Researcher: The surface our nanobody covers runs from a tyrosine-rich loop to a largely hydrophobic patch around a tryptophan, on phosphoglycerate mutase from Candidatus Woesebacteria.

The target sequence is: MIFYLFRHGDTYCSKYGYPYGKQIESAEIIHDGVSQAKEIAAKLDKEEVGVIYSSPIKRCVQTVEIIKKEVPAIEVVFSQRLEEEKVSRGLENLKDLTQRIKAFLDEIKTVESEKVGVCSHGWPLAVIIAILKKRNILKFDLSNYPKCGELVLIDTE

The starting binder is: QVQLVESGGGSVQAGGSLRLSCAASGSTFFILTYGWFRQAPGKEREGVAALNLIDGKTYYADSVKGRFTVSLDNAKNTVYLQMNSLKPEDTALYYCAAYHEPVYGPRNPSDAYYWGQGTQVTVSA

How do they meet?

Modeller: Numbering each chain sequentially, the binder's CDR1 residues Phe29, Phe30 and Leu32 gather around target Trp123, while CDR2 touches target Leu142 and Tyr145. CDR3 follows the target from Tyr16 to Tyr20 and also reaches its Glu85, Val87 and Ser88. All structures and changes in binding here are computed, with no measurement to confirm them.

Researcher: Does the mutant with D111S and Y114I in CDR3 hold the target more tightly?

Modeller: Seemingly not; its predicted grip loosens sharply. Binder Asp111 originally rests against target Pro19, while Tyr114 only grazes target Val87 and Ser88. The mutant cannot be placed reliably, and those modest contacts don't explain so large a loss.

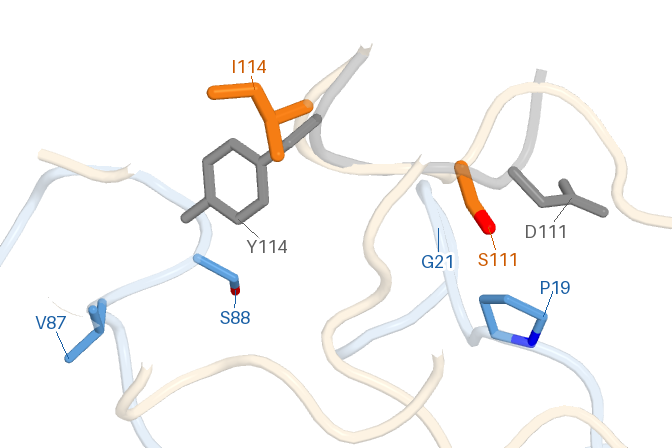
D111S and Y114I overlaid on the earlier pose near target Pro19, Val87 and Ser88, with old side chains gray, new ones orange and target residues blue. Each close-up shows one of several predicted models, with close polar atoms joined by dashes; only those that persist from model to model count as bonds in the text.

Researcher: Rate F30P, L32G, Y99D and D111S together: helps, hurts, or neutral?

Modeller: Hurts badly, the prediction says, leaving no trustworthy pose. In the incumbent, our best design so far, Phe30 and Leu32 cover target Trp123, while Tyr99 and Asp111 meet target Pro19. Proline and glycine remove hydrophobic bulk and may reshape CDR1, though no single replacement can be blamed.

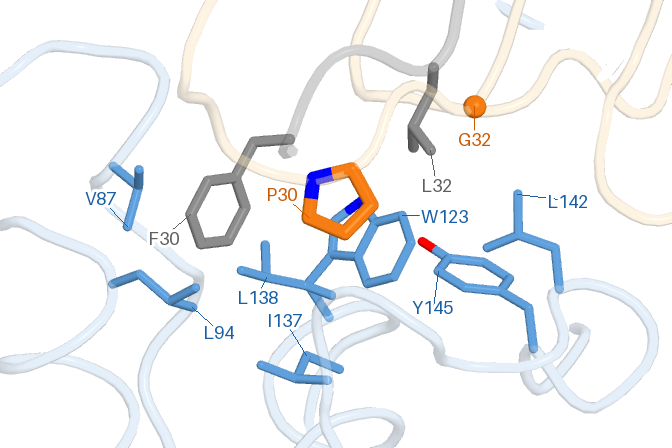
F30P and L32G beside target Val87, Leu94, Trp123 and Tyr145.

Researcher: With F30M, L32W, H100Y and V103H, is binding tightened or loosened?

Modeller: Greatly loosened, by the look of the model. Binder His100 normally hydrogen-bonds to target Glu85, and Val103 touches target Pro19. Larger rings there and at 32 may crowd the interface, while methionine at 30 stays hydrophobic. The new contacts are too uncertain to separate these effects.

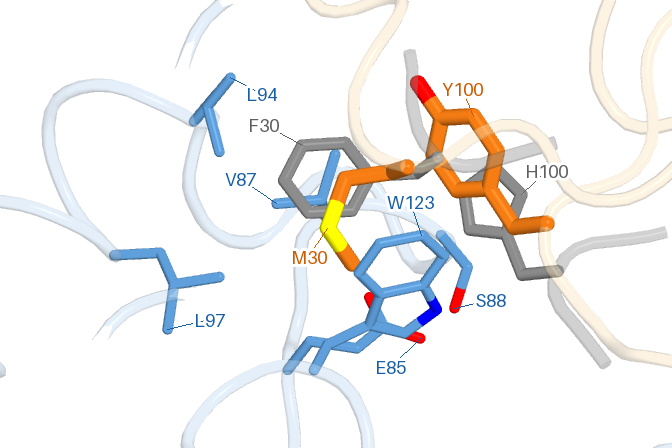
F30M and H100Y near target Glu85, Val87 and Trp123.

Researcher: Is the F29G, L32V, H100F and V103P mutant an improvement over the incumbent?

Modeller: No, it's predicted to be a long step backward, with no dependable placement. Glycine removes the binder ring lying against target Leu94, Trp123, Ile137 and Leu138, and phenylalanine cannot reproduce histidine's bond to target Glu85. The shorter valine and rigid proline could also contribute.

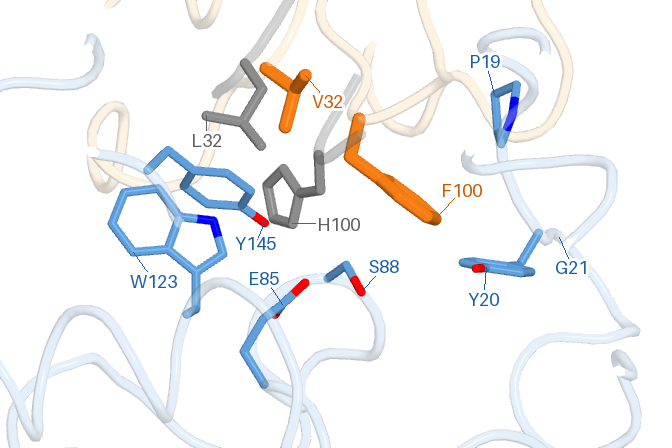
H100F and L32V overlaid on the earlier pose near target Glu85, Trp123 and Tyr145.

Researcher: Does the Y104R mutant hold on more tightly?

Modeller: Seemingly yes; predicted binding improves, making it the incumbent. Arginine keeps this CDR3 position's packing against target Tyr16 and Gly17 and its backbone bond to Gly17. It adds a hydrogen bond to the backbone of target Lys15, plausibly because a long hydrogen-bond donor suits the exposed carbonyls at a helix end. Binder Arg107 also gains a bond to target Tyr18, and His100 settles against target Glu85.

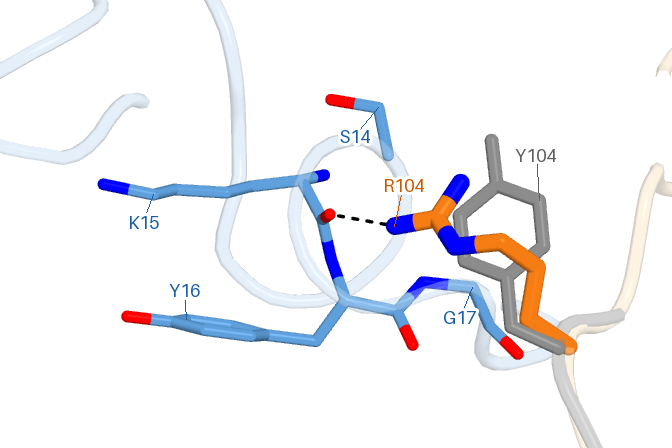
Y104R beside target Ser14, Lys15, Tyr16 and Gly17.

Researcher: Does combining F29S, F30I, H100P and R104Y help, hurt, or make no difference?

Modeller: It hurts modelled binding severely. Binder Ser29 merely brushes the hydrophobic patch, and Ile30 keeps only target Val87 and Trp123. Pro100 gains a backbone bond to target Trp123 but loses the bond to Glu85, while Tyr104 gives up target Lys15. These losses apparently outweigh new packing by binder Pro102 and Tyr114.

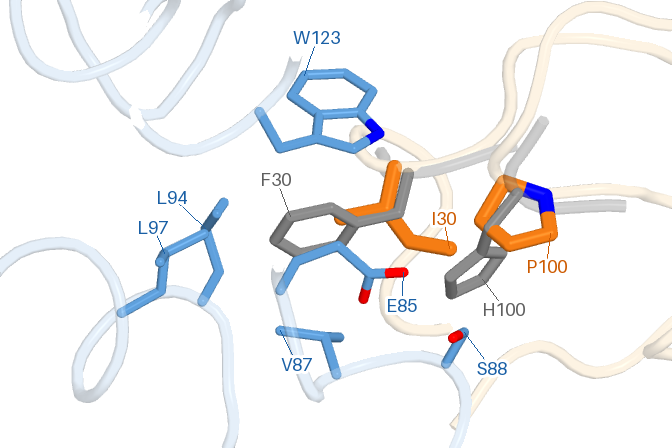
F30I and H100P near target Glu85, Val87, Leu94 and Trp123.

Researcher: With E101V alone, is binding tightened or loosened?

Modeller: Loosened a great deal, as computed. Binder Glu101, in CDR3, lies against target Pro19 and Tyr20 and hydrogen-bonds to the Tyr20 backbone. Valine retains only Pro19, and binder Phe30 slips off target Glu85. New bonds to target Trp123 and Ser14 elsewhere don't compensate, suggesting that glutamate's reach and ability to accept a hydrogen bond matter here.

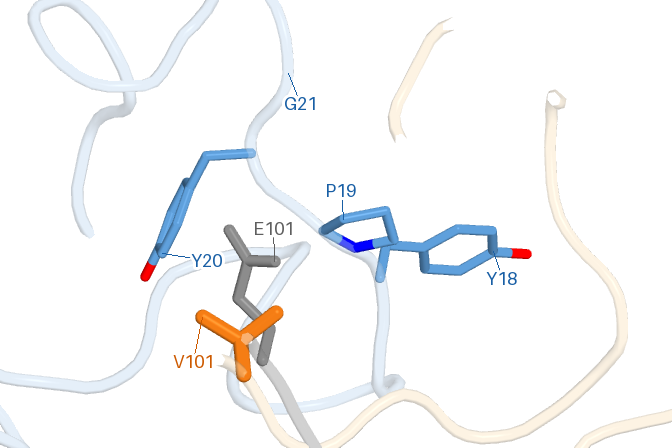
E101V beside target Tyr18, Pro19 and Tyr20.

Researcher: Does the S27G, E101H, R104T and Y114R mutant improve on the incumbent?

Modeller: No, its expected binding is far weaker, and its pose is unresolved. Binder Ser27 and Tyr114 have little contact to lose. The likelier causes are the replacements of Glu101 and Arg104, whose side chains bond to the target backbone at Tyr20 and Lys15.

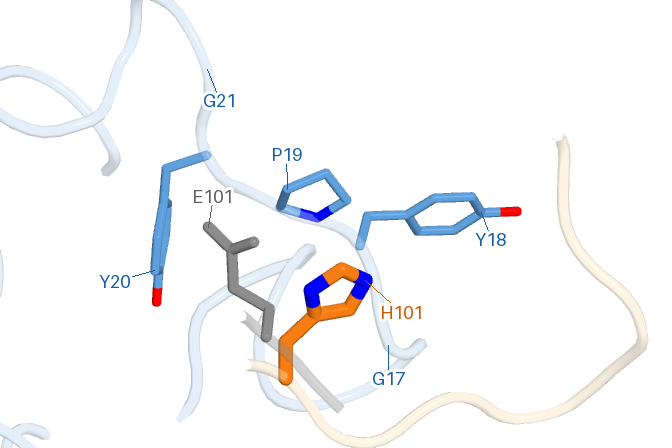
E101H near target Tyr18, Pro19 and Tyr20.

Researcher: Does the mutant carrying F30M, V103I, N108H and Y113H grip more tightly?

Modeller: Seemingly yes; it is predicted to bind better, so all four replacements carry forward. Binder Ile103 spans target Gly17, Tyr18 and Pro19, where valine reaches only Pro19. Met30 gives up target Leu94 and Leu97 but keeps Glu85, Val87 and Trp123, and both it and binder His100 gain backbone bonds to Trp123. His113 still meets target Ser88, position 108 remains without a lasting contact, and Phe29 loses target Trp123 and Ile137. Broader loop coverage and the backbone bonds may explain the gain, but neither is isolated.

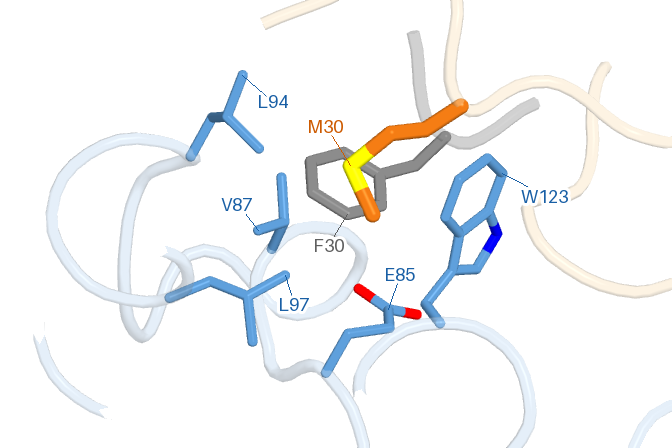
F30M among target Glu85, Val87, Leu94, Leu97 and Trp123.

Researcher: Rate Y99V with R104N: helps, hurts, or neutral?

Modeller: Hurts, according to the prediction. Binder Val99 loses tyrosine's contact with target Pro19. Asn104 preserves the backbone pairing with target Gly17 but lacks the bonds arginine now makes to Ser14 and Lys15. Both side chains may simply be too short. Binder Ile54 also loses target Leu142.

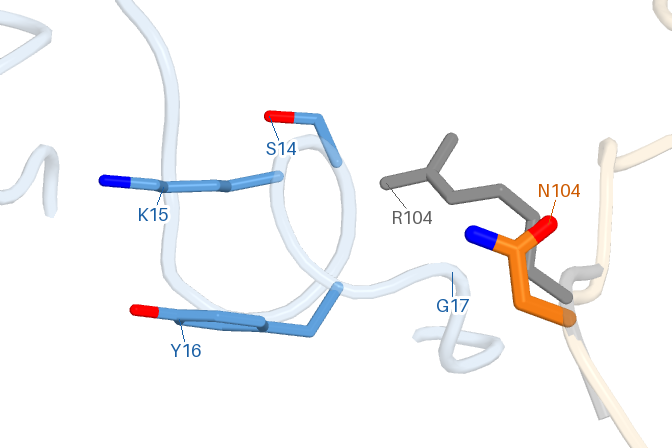
R104N beside target Ser14, Lys15, Tyr16 and Gly17.

Researcher: Do F29S, H100F, I103P and R104Y tighten or loosen binding?

Modeller: They loosen it drastically in the model, and no convincing pose emerges. The binder gives up Phe29's ring against target Leu94 and Leu138, along with the side chains bonding to target Glu85, Ser14 and Lys15. Proline may also distort CDR3 where Ile103 follows the target loop.

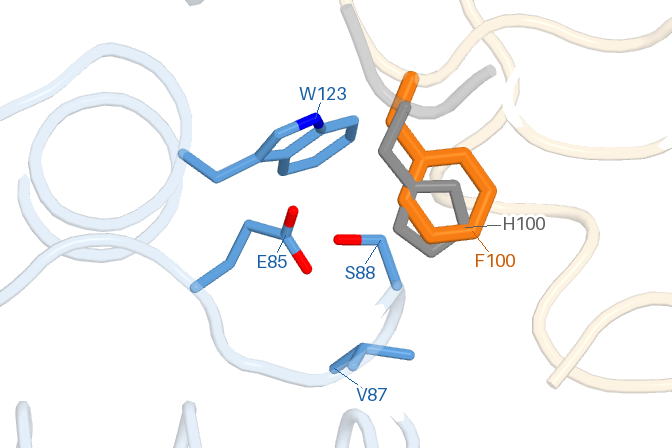
H100F near target Glu85, Val87, Ser88 and Trp123.

Researcher: Is the F29R, L53Y, P102Y and I103Y mutant better than the incumbent?

Modeller: No, it's a major predicted setback. Arginine brings charge beside target Leu94 and Leu138. Tyrosines replace binder Leu53 against target Leu142, Pro102 near target Tyr145, and Ile103 along the loop. Crowding is plausible, though there is no reliable structure to show it.

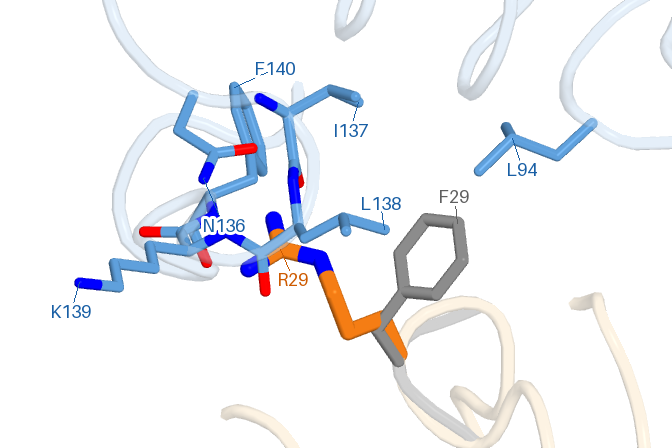
F29R overlaid on the earlier pose near target Leu94, Leu138 and Phe140.

Researcher: Does the L53A and I103L mutant hold on more firmly?

Modeller: Seemingly not; its computed grip is much looser. In CDR2, Ala53 scarcely reaches target Leu142. Binder Leu103 keeps target Tyr18 but loses Gly17 and Pro19. Leucine and isoleucine are the same size, so branching may matter, although the shortening at 53 could also account for the drop.

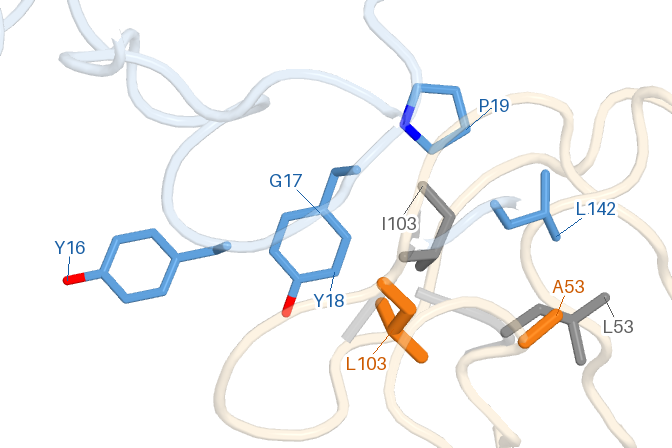
I103L and L53A with target Gly17, Tyr18, Pro19 and Leu142.

Researcher: How does R107K rate: helpful, harmful, or neutral?

Modeller: Neutral in the prediction, so the incumbent stays. Binder Arg107 hydrogen-bonds to target Tyr16, Gly17 and Tyr18, whereas lysine makes no persistent contact. Binder Leu53 also loses target Leu142. New packing between binder His108 and target Tyr18 may compensate, or arginine's bonds may be worth little because water can replace them.

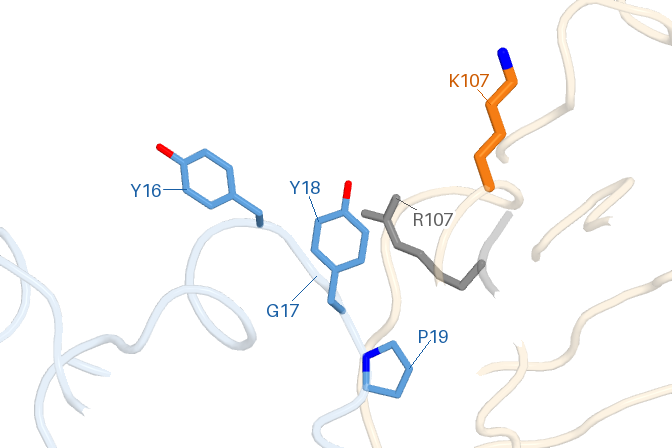
R107K near target Tyr16, Gly17, Tyr18 and Pro19.

Researcher: With F29V and G105Q, is binding tightened or loosened?

Modeller: Tightened, by the look of the prediction, and this becomes the incumbent. Binder Gln105 lies against target Tyr18 and pairs backbones with Gly17, where glycine has no stable contact. Val29 keeps target Leu138 and lets go of Leu94, which binder Met30 picks up. Binder Arg107 loses its bonds to the target backbone. The new hold at 105 may drive the gain, but the two replacements aren't separated.

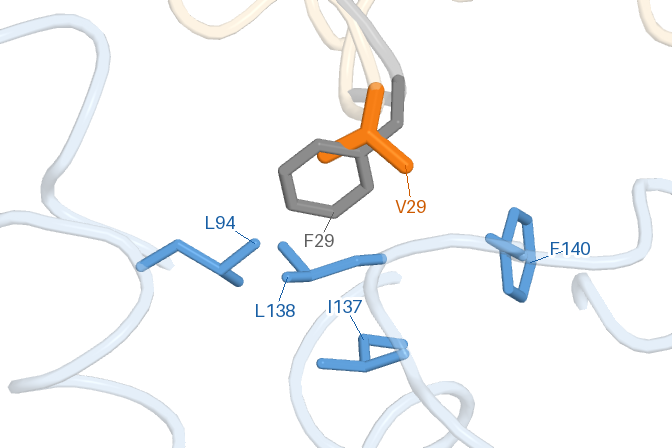
F29V beside target Leu94, Ile137, Leu138 and Phe140.

Researcher: Is the L32Y, L53F, I103K and R104P mutant an improvement?

Modeller: No, modelled binding falls far behind, with no credible pose. Rings may not fit where binder Leu32 meets target Trp123 and Tyr145, or Leu53 meets target Leu142. Lysine puts charge at a packing position, and proline removes both arginine's donors and the backbone NH beside target Gly17.

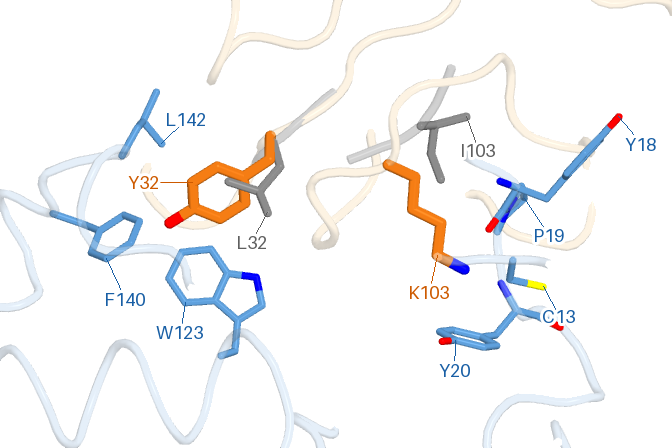
L32Y and I103K overlaid on the earlier pose near target Tyr18, Pro19 and Trp123.

Researcher: Does the V29L, I103V, R107K and D111L mutant hold the target more tightly?

Modeller: Seemingly not; its grip is predicted to loosen. Binder Leu29 adds target Phe140, and Leu111 adds target Gly21, while neither residue at 107 engages steadily. Val103, however, retreats to target Pro19 alone. That fits a preference for isoleucine, though the other replacements may carry costs of their own.

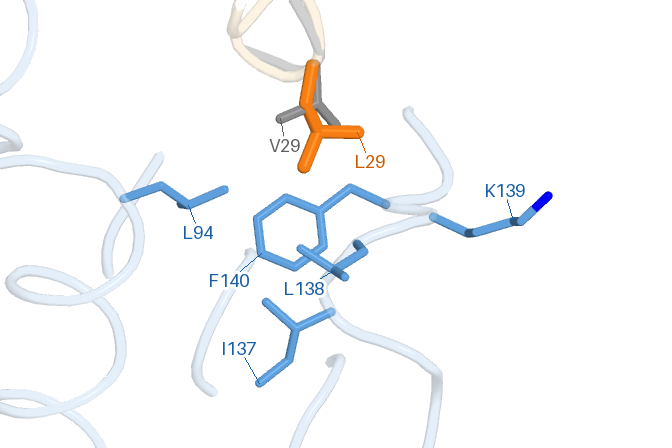
V29L near target Leu94, Leu138 and Phe140.

Researcher: Which design comes out best overall?

Modeller: The one carrying F29V, F30M, V103I, Y104R, G105Q, N108H and Y113H. It is predicted to bind far better than the start, with a confidently modelled interface.

Its sequence is: QVQLVESGGGSVQAGGSLRLSCAASGSTVMILTYGWFRQAPGKEREGVAALNLIDGKTYYADSVKGRFTVSLDNAKNTVYLQMNSLKPEDTALYYCAAYHEPIRQPRHPSDAHYWGQGTQVTVSA

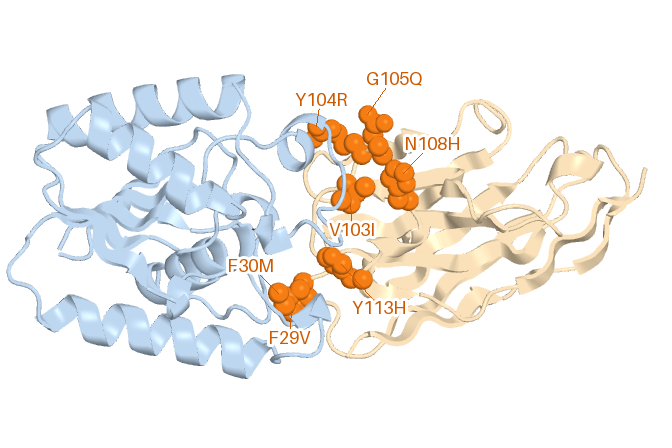
The whole final complex, with the target pale blue, the binder pale orange and side chains that differ from the start as orange spheres.

Researcher: So what does this target want from a binder?

Modeller: The predictions favor a CDR3 that hydrogen-bonds to the target backbone between Lys15 and Tyr20. The clearest evidence, from single replacements, supports an acceptor, Glu101, and a long donor, Arg104. Binder Ile103 and Gln105 add packing along that stretch, Tyr99 and Asp111 meet target Pro19, and His100 offers a polar ring to target Glu85, though their support comes from combined replacements.

Across target Trp123, Leu138, Leu142 and Tyr145, the predictions favor moderately sized hydrophobic side chains: binder Val29, Met30, Leu32, Leu53 and Ile54. Binder position 107 tolerates lysine despite the lost bonds.

They argue against shortening binder residues 101 or 104. More tentatively, they disfavor replacing His100, putting glycine, serine or arginine at 29, resizing Leu32 or Leu53, and introducing proline into the contacting loops.